# Side-chain replacements in a nanobody against a Fido domain-containing protein

The site on this Fido domain-containing protein from Deinococci poses a problem of mixed chemistry. Its helices display leucine, alanine and phenylalanine, while the bordering loops offer charged groups, polar side chains and exposed backbone. A binder has to cover the nonpolar surface while accommodating these polar edges. All structures and binding outcomes described here come from computation, not from measurement.

Target sequence: MTFFWKVAALGYLIIQNHGFSDANKRTALLAMETTLQWNGQYPKWSQETKTLTMKLVGAGHLSLEGLRFALLAACGYNVDQYDDLKEL

Starting nanobody: QVQLVESGGGLVQAGGSLRLSCAASGYTSSIFIMGWFRQAPGKEREGVAAMESRGSSALYADSVKGRFTISRDKGKNTVYLQMDSLKPEDTATYYCAALSRGYGYYLFAQWGQGTQVTVSS

Predicted starting complex, target first:
Amino acid sequence: MTFFWKVAALGYLIIQNHGFSDANKRTALLAMETTLQWNGQYPKWSQETKTLTMKLVGAGHLSLEGLRFALLAACGYNVDQYDDLKEL
Amino acid sequence: QVQLVESGGGLVQAGGSLRLSCAASGYTSSIFIMGWFRQAPGKEREGVAAMESRGSSALYADSVKGRFTISRDKGKNTVYLQMDSLKPEDTATYYCAALSRGYGYYLFAQWGQGTQVTVSS
Repeated sequence: MTFFWKVAALGYLIIQNHGFSDANKRTALLAMETTLQWNGQYPKWSQETKTLTMKLVGAGHLSLEGLRFALLAACGYNVDQYDDLKEL
Repeated sequence: QVQLVESGGGLVQAGGSLRLSCAASGYTSSIFIMGWFRQAPGKEREGVAAMESRGSSALYADSVKGRFTISRDKGKNTVYLQMDSLKPEDTATYYCAALSRGYGYYLFAQWGQGTQVTVSS
């Protein structure tokens, strides 16, 4: 499982395993953003965008793959052309 | 940017049907996911249905499965919510929402202004 898959899985599991609440959404966001930052990835997304993304995850309406693509996009990657083999 | 405009809300008797539309304009090729949320008075906004642009799968809240169908047009810039077998508890303001990528901030959330659905008993 490559880096962005692991970050998406981390956020997804926090939401799915601990129920849907504001605290769980904030914890999942913190975990994902902290992991991204420690690995040199600095997402550019507003609070409104973070909120909608996590609402979709919590509602079961954004897949794990969808969350990975959202994280890639937030970090400035072209998700249509992203090469998993070059991901570090 | 992407702009979202909902339509199709209204008053309907229980057991009836409505079809909501959400038209996206602007940089619509950048949309990852479009979907519907609803909010009843005194409650939090909850997810109803969504479609990811990269897949064919529609995802639904358990409370609406088998009654609501999300679909999209050929150009994929309008999504529809067909609501059948409506119940009074479906009464809410329905909001269209999208996640898209763009310039500047690389990922954007957009919300429509909402459309009212009222189901009378």

Residues are numbered sequentially along each chain, not by an antibody scheme. Every replacement is in the nanobody, and each mutant is compared with its parent, the best design up to that point.

## 1. L107Y

L107Y comes out far behind in the prediction. In the parent, this CDR3 leucine lies against target W45, T49, A70 and A74, and its backbone hydrogen-bonds to T49. The mutant cannot be placed on the target with confidence, which suggests that the hollow is too tight for a phenol ring.

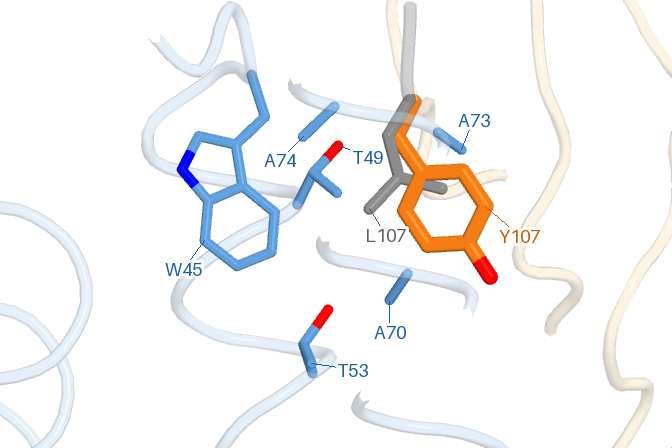
L107Y near target W45, T49, A70 and A74, with the old side chain in gray, the new one in orange and target residues in blue. Each close-up shows one of several predicted models, with close polar atoms joined by dashes; the text follows the consensus of the predictions, so the two can differ.

## 2. A50Y

A50Y underperforms in silico. The CDR2 alanine rests against target H61, and with tyrosine there the model finds no reliable binding mode. A methyl group probably leaves room for the histidine that a ring would take away.

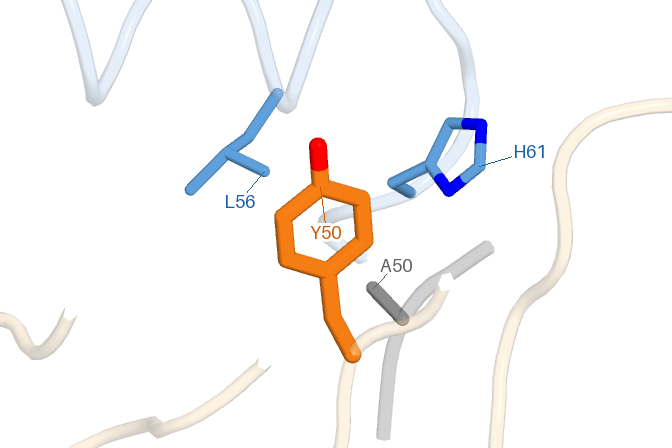
A50Y with target L56 and H61.

## 3. A109P

A109P is much less likely to bind, by the model. A109 in CDR3 touches target E48, T49 and L52 and makes a backbone hydrogen bond to T49. Proline has no amide hydrogen and restricts the backbone, either of which could explain why the mutant has no dependable predicted placement.

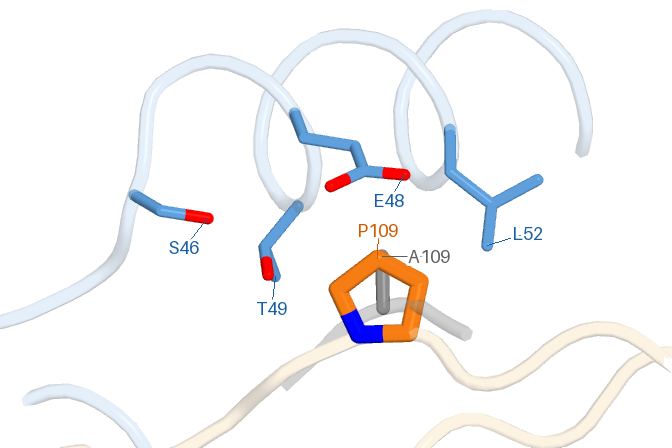
A109P with target E48, T49 and L52.

## 4. I33L

I33L runs about level with the parent in the prediction. The CDR1 isoleucine spans target L56 and L62, whereas leucine reaches only L56. Contact with both appears unnecessary, and the parent stays as it is.

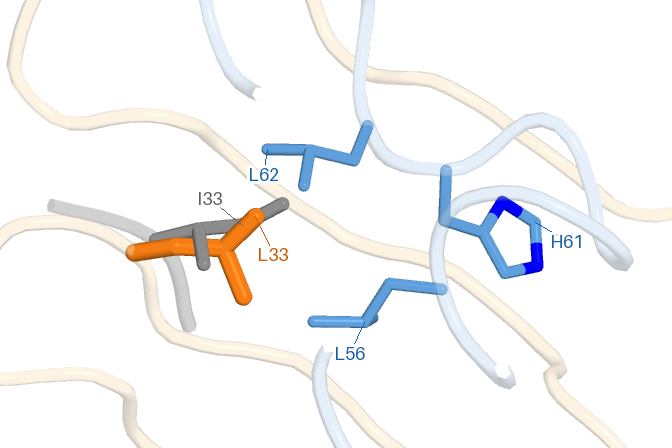
I33L with target L56, H61 and L62.

## 5. L107I

With L107I, the design falls behind in the prediction. Isoleucine still meets target W45, T49, A70 and A74, but the backbone hydrogen bond to T49 disappears, while binder Y105 picks up target S46. Branching closer to the backbone may seat the loop less well, even at equal side-chain size.

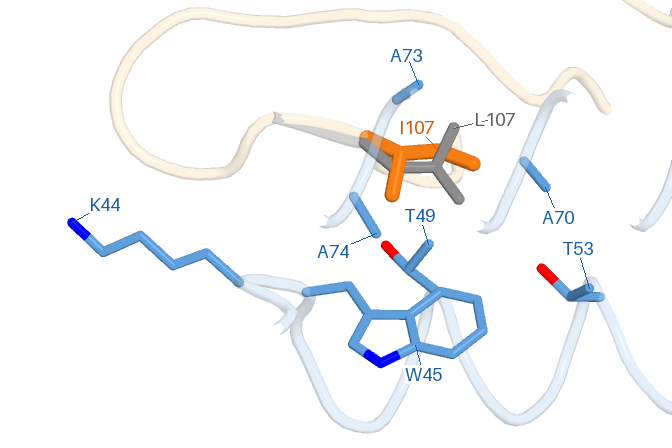
L107I with target W45, T49, A70 and A74.

## 6. L99W + L107M

L99W + L107M underperforms by a wide margin in silico. In the parent's CDR3, L99 covers target L52, T53 and L56, and L107 occupies the hollow beside target W45. No trustworthy complex emerges for the mutant. Crowding by tryptophan is plausible, but its effect cannot be separated from that of methionine.

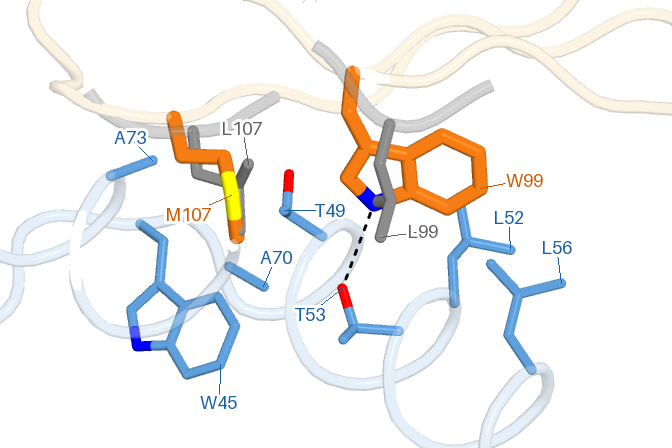
L99W + L107M with target W45, T49, L52, T53 and L56.

## 7. Y106G

Y106G comes out ahead in the prediction and is carried forward. The CDR3 tyrosine lies along target K44, A74, C75 and G76, with a main-chain hydrogen bond to K44. Glycine gives up these contacts and bonds to the backbone of target A73, while binder L107 takes over the pairing with K44. Its flexibility seems to allow a better backbone fit.

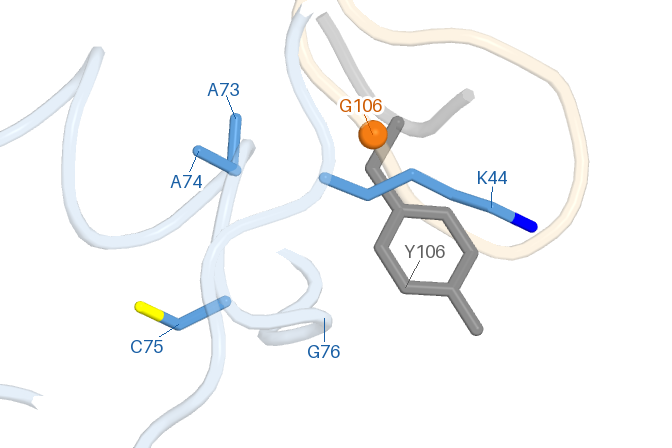
Y106G with target K44, A73, A74, C75 and G76.

## 8. Y105W

By the model, Y105W is about as likely to bind as the parent, and it is not kept. The CDR3 tyrosine touches target K44 and G76. Tryptophan adds target Y42 and C75 and a hydrogen bond to the A74 backbone, and the backbones of binder V48 and L59 gain bonds to target H61. These extra contacts bring no evident benefit.

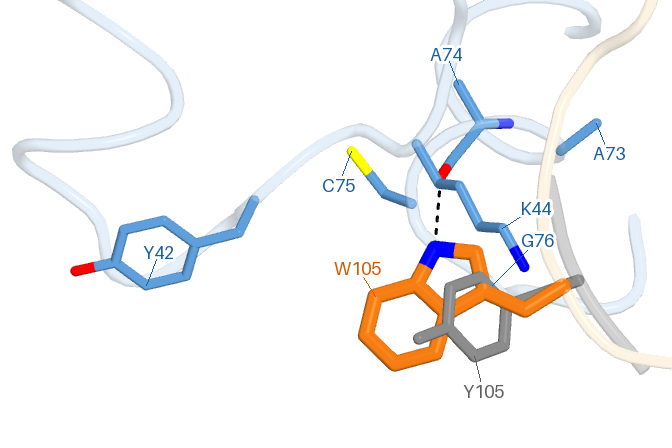
Y105W with target Y42, K44, A74, C75 and G76.

## 9. S29D

S29D leaves performance in silico essentially unchanged and is not adopted. Neither serine nor aspartate at this CDR1 position makes lasting contact with the target, so the added charge presumably faces solvent.

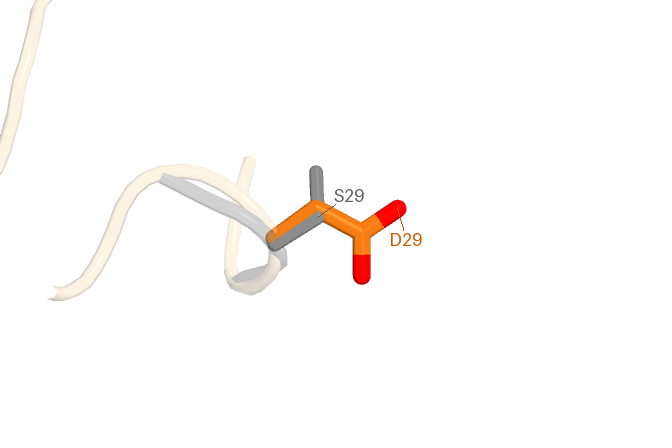
S29D, with no target residue close enough to be drawn.

## 10. R54Y + F108H

R54Y + F108H roughly ties with the parent in the prediction. In CDR2, tyrosine preserves the arginine's contact with target F69 and adds a hydrogen bond to target D80. In CDR3, histidine only grazes target T49, as phenylalanine does. Binder L59 also gains a backbone bond to target H61. The pair is tolerated, but neither replacement is retained.

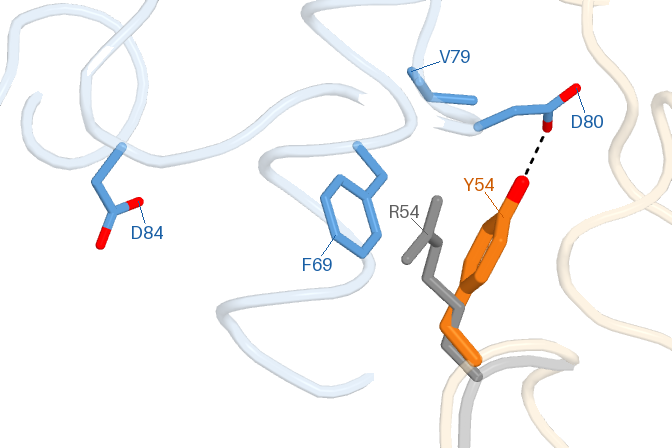
R54Y with target F69, V79 and D80.

## 11. E52L

E52L is less likely to bind, by the model. The CDR2 glutamate lies against target L62 and hydrogen-bonds to both the side chain and backbone of target S63. Leucine cannot form these bonds and merely brushes target H61. Loss of this polar anchor is the likely cost.

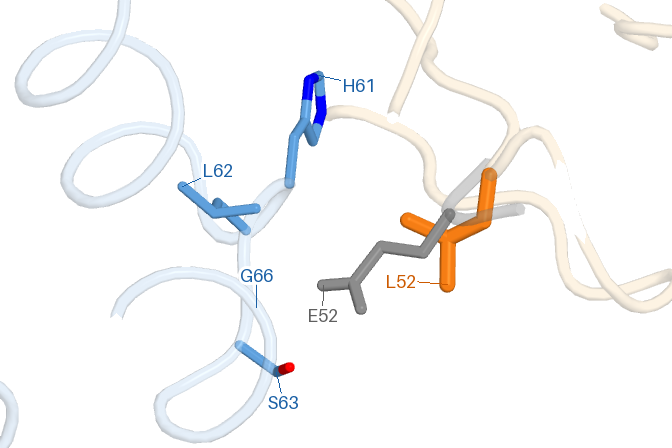
E52L with target H61, L62 and S63.

## 12. G106P

G106P underperforms the parent in silico. Proline touches target K44 and A74, but the glycine's backbone bond to target A73 is gone. Binder L107 also loses its pairing with K44, and binder Y105 leaves target K44 and G76. A rigid ring apparently disrupts the loop's fit, and a new bond from binder V48 to target H61 does not compensate.

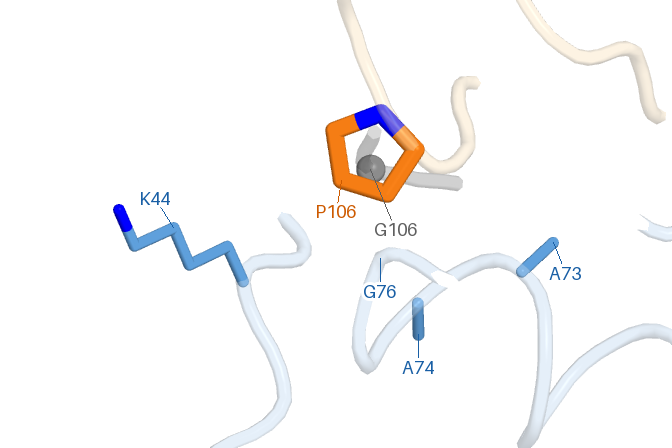
G106P with target K44, A73, A74 and G76.

## 13. F32I

F32I outperforms the parent in silico and becomes the new parent. The CDR1 phenylalanine touches target F69, A73 and V79, while isoleucine keeps only F69. The contacts alone do not explain the gain, although a smaller side chain may sit more easily against this helix.

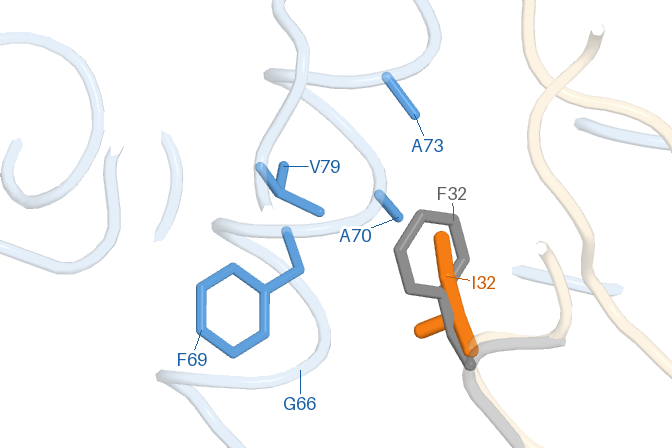
F32I with target F69, A73 and V79.

## 14. S57R

For S57R, the prediction shows no real change, and serine stays. This CDR2 position has no persistent target contact with either residue, so even the long arginine seems to find no partner.

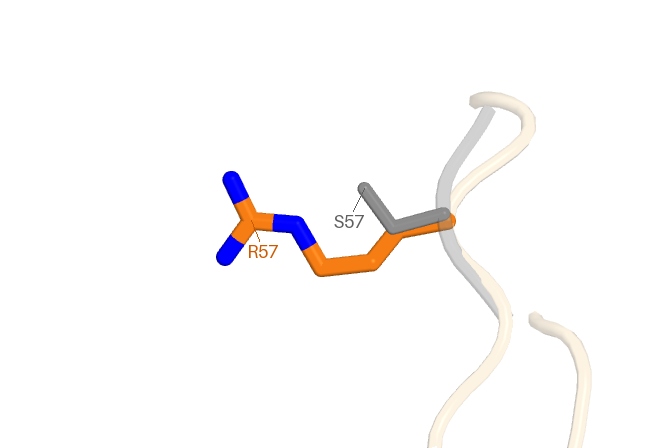
S57R, with no target residue near enough to appear.

## 15. G106N + L107T

G106N + L107T lands far behind in the prediction. In the parent, these residues pair with the backbone of target A73 and K44, respectively, and the leucine fills the hollow beside target W45. The mutant has no credible modelled placement. Reduced flexibility at 106, a small polar side chain at 107, or both may be responsible.

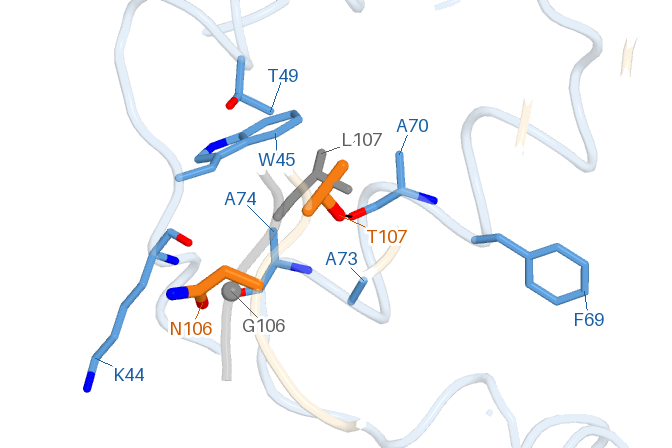
G106N + L107T with target K44, W45, T49, A70, A73 and A74.

## 16. R54V

R54V performs much like the parent in silico and is not carried forward. Arginine leans on target F69, whereas valine makes no consistent contact. Together with the tolerance of tyrosine in mutant 10, this suggests that position 54 contributes little.

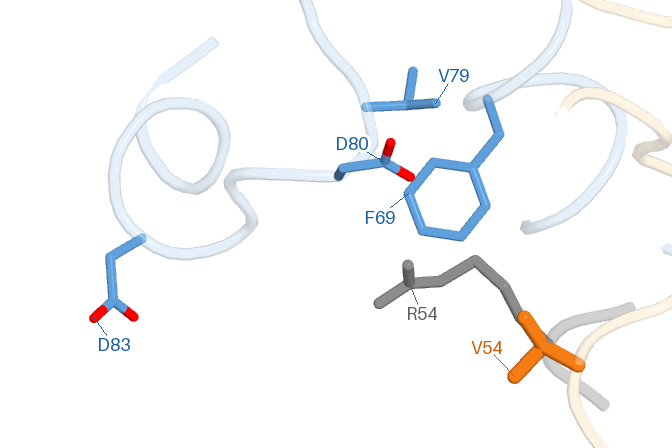
R54V with target F69, V79 and D80.

## 17. L99I

L99I is neither more nor less likely to bind, by the model, so leucine remains. Isoleucine keeps target L52 but loses T53 and L56. Elsewhere, binder R54 gains target Y82 and binder R101 loses target A73. An aliphatic side chain of this size appears sufficient at 99, whichever way it branches.

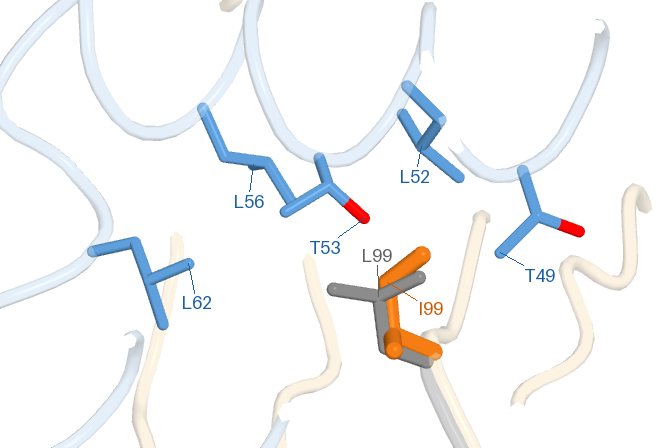
L99I with target L52, T53 and L56.

## 18. E52I

In the prediction, E52I trails far behind the parent. The glutamate's hydrogen bonds to target S63 and its contact with target L62 vanish, with no stable contact in their place, and binder R101 loses target A73. As with leucine, the missing polar anchor is the probable cause, though the contacts do not establish why the penalty is larger here.

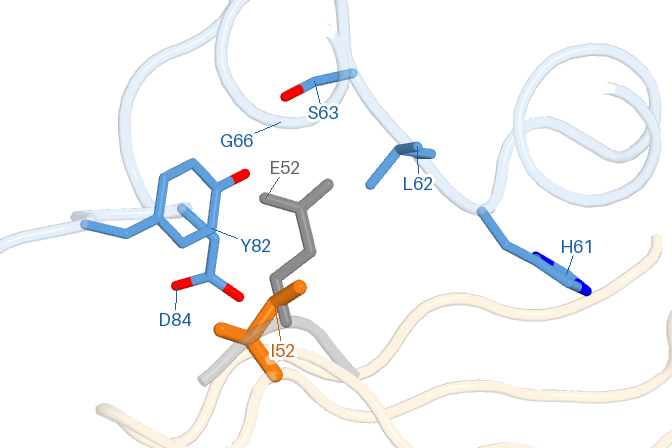
E52I with target H61, L62 and S63.

## 19. I33V + Y105G

I33V + Y105G comes out ahead in the prediction, and both replacements are kept. Valine retains target L62 and releases L56. In this parent, Y105 lies across target K44, A74, C75 and G76 and hydrogen-bonds to the backbone of target Y42, whereas glycine only skims K44, A73 and G76. Less bulk may help the loops settle, but neither replacement can be credited alone.

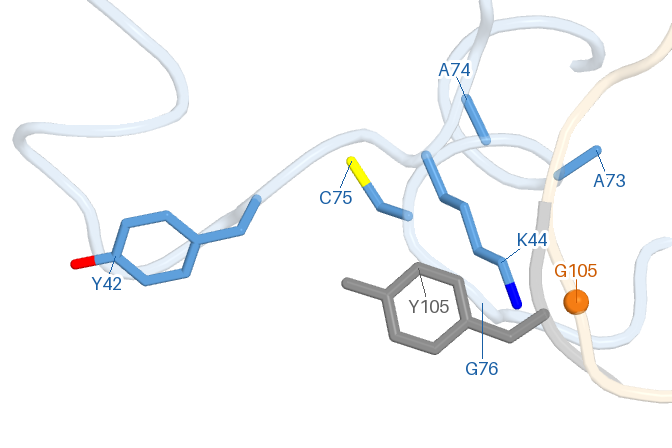
Y105G with target Y42, K44, A73, A74, C75 and G76.

## The resulting design

The best design overall carries F32I + I33V + Y105G + Y106G. It comes out far ahead of the starting nanobody in the prediction, and its interface is modelled with confidence.

Final sequence: QVQLVESGGGLVQAGGSLRLSCAASGYTSSIIVMGWFRQAPGKEREGVAAMESRGSSALYADSVKGRFTISRDKGKNTVYLQMDSLKPEDTATYYCAALSRGYGGGLFAQWGQGTQVTVSS

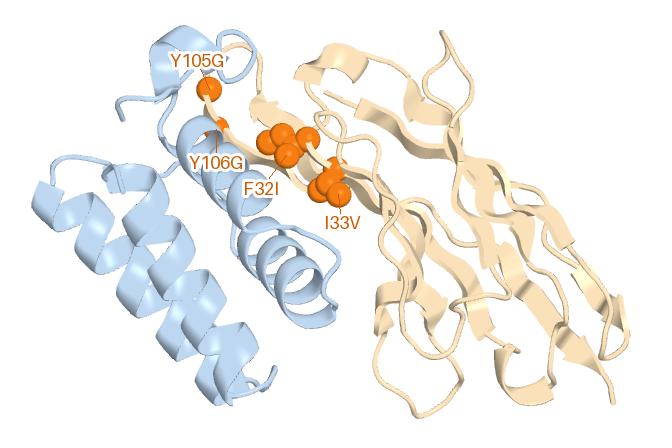
The whole final complex, with the target in pale blue, the binder in pale orange and side chains that differ from the start as orange spheres.

## What the predictions favor for this target

The predictions favor a nonpolar center held in place by hydrogen bonds. Binder F37, A97, L99, A109 and W111 gather around target L52, and binder L107 fills the hollow formed by target W45, T49, A70 and A74. Leucine is preferred at 107, even over isoleucine, while 99 accepts either.

At the edges, the model favors glutamate at binder position 52 to engage target S63, and a small residue at 50 beside target H61. CDR3 supplies backbone bonds from G106, L107 and A109 to target A73, K44 and T49, respectively. Binder R101 bonds to target N78 and forms a salt bridge with target D80, though its importance is untested.

Every retained replacement reduces side-chain size: isoleucine at 32, glycine at 106 and, as a pair, valine at 33 with glycine at 105. Additional contacts do not reliably improve predicted binding, and the replacements tried at 29, 54 and 57 make little difference. The predictions argue against tyrosine at 50 or 107, proline at 106 or 109, and aliphatic side chains at 52.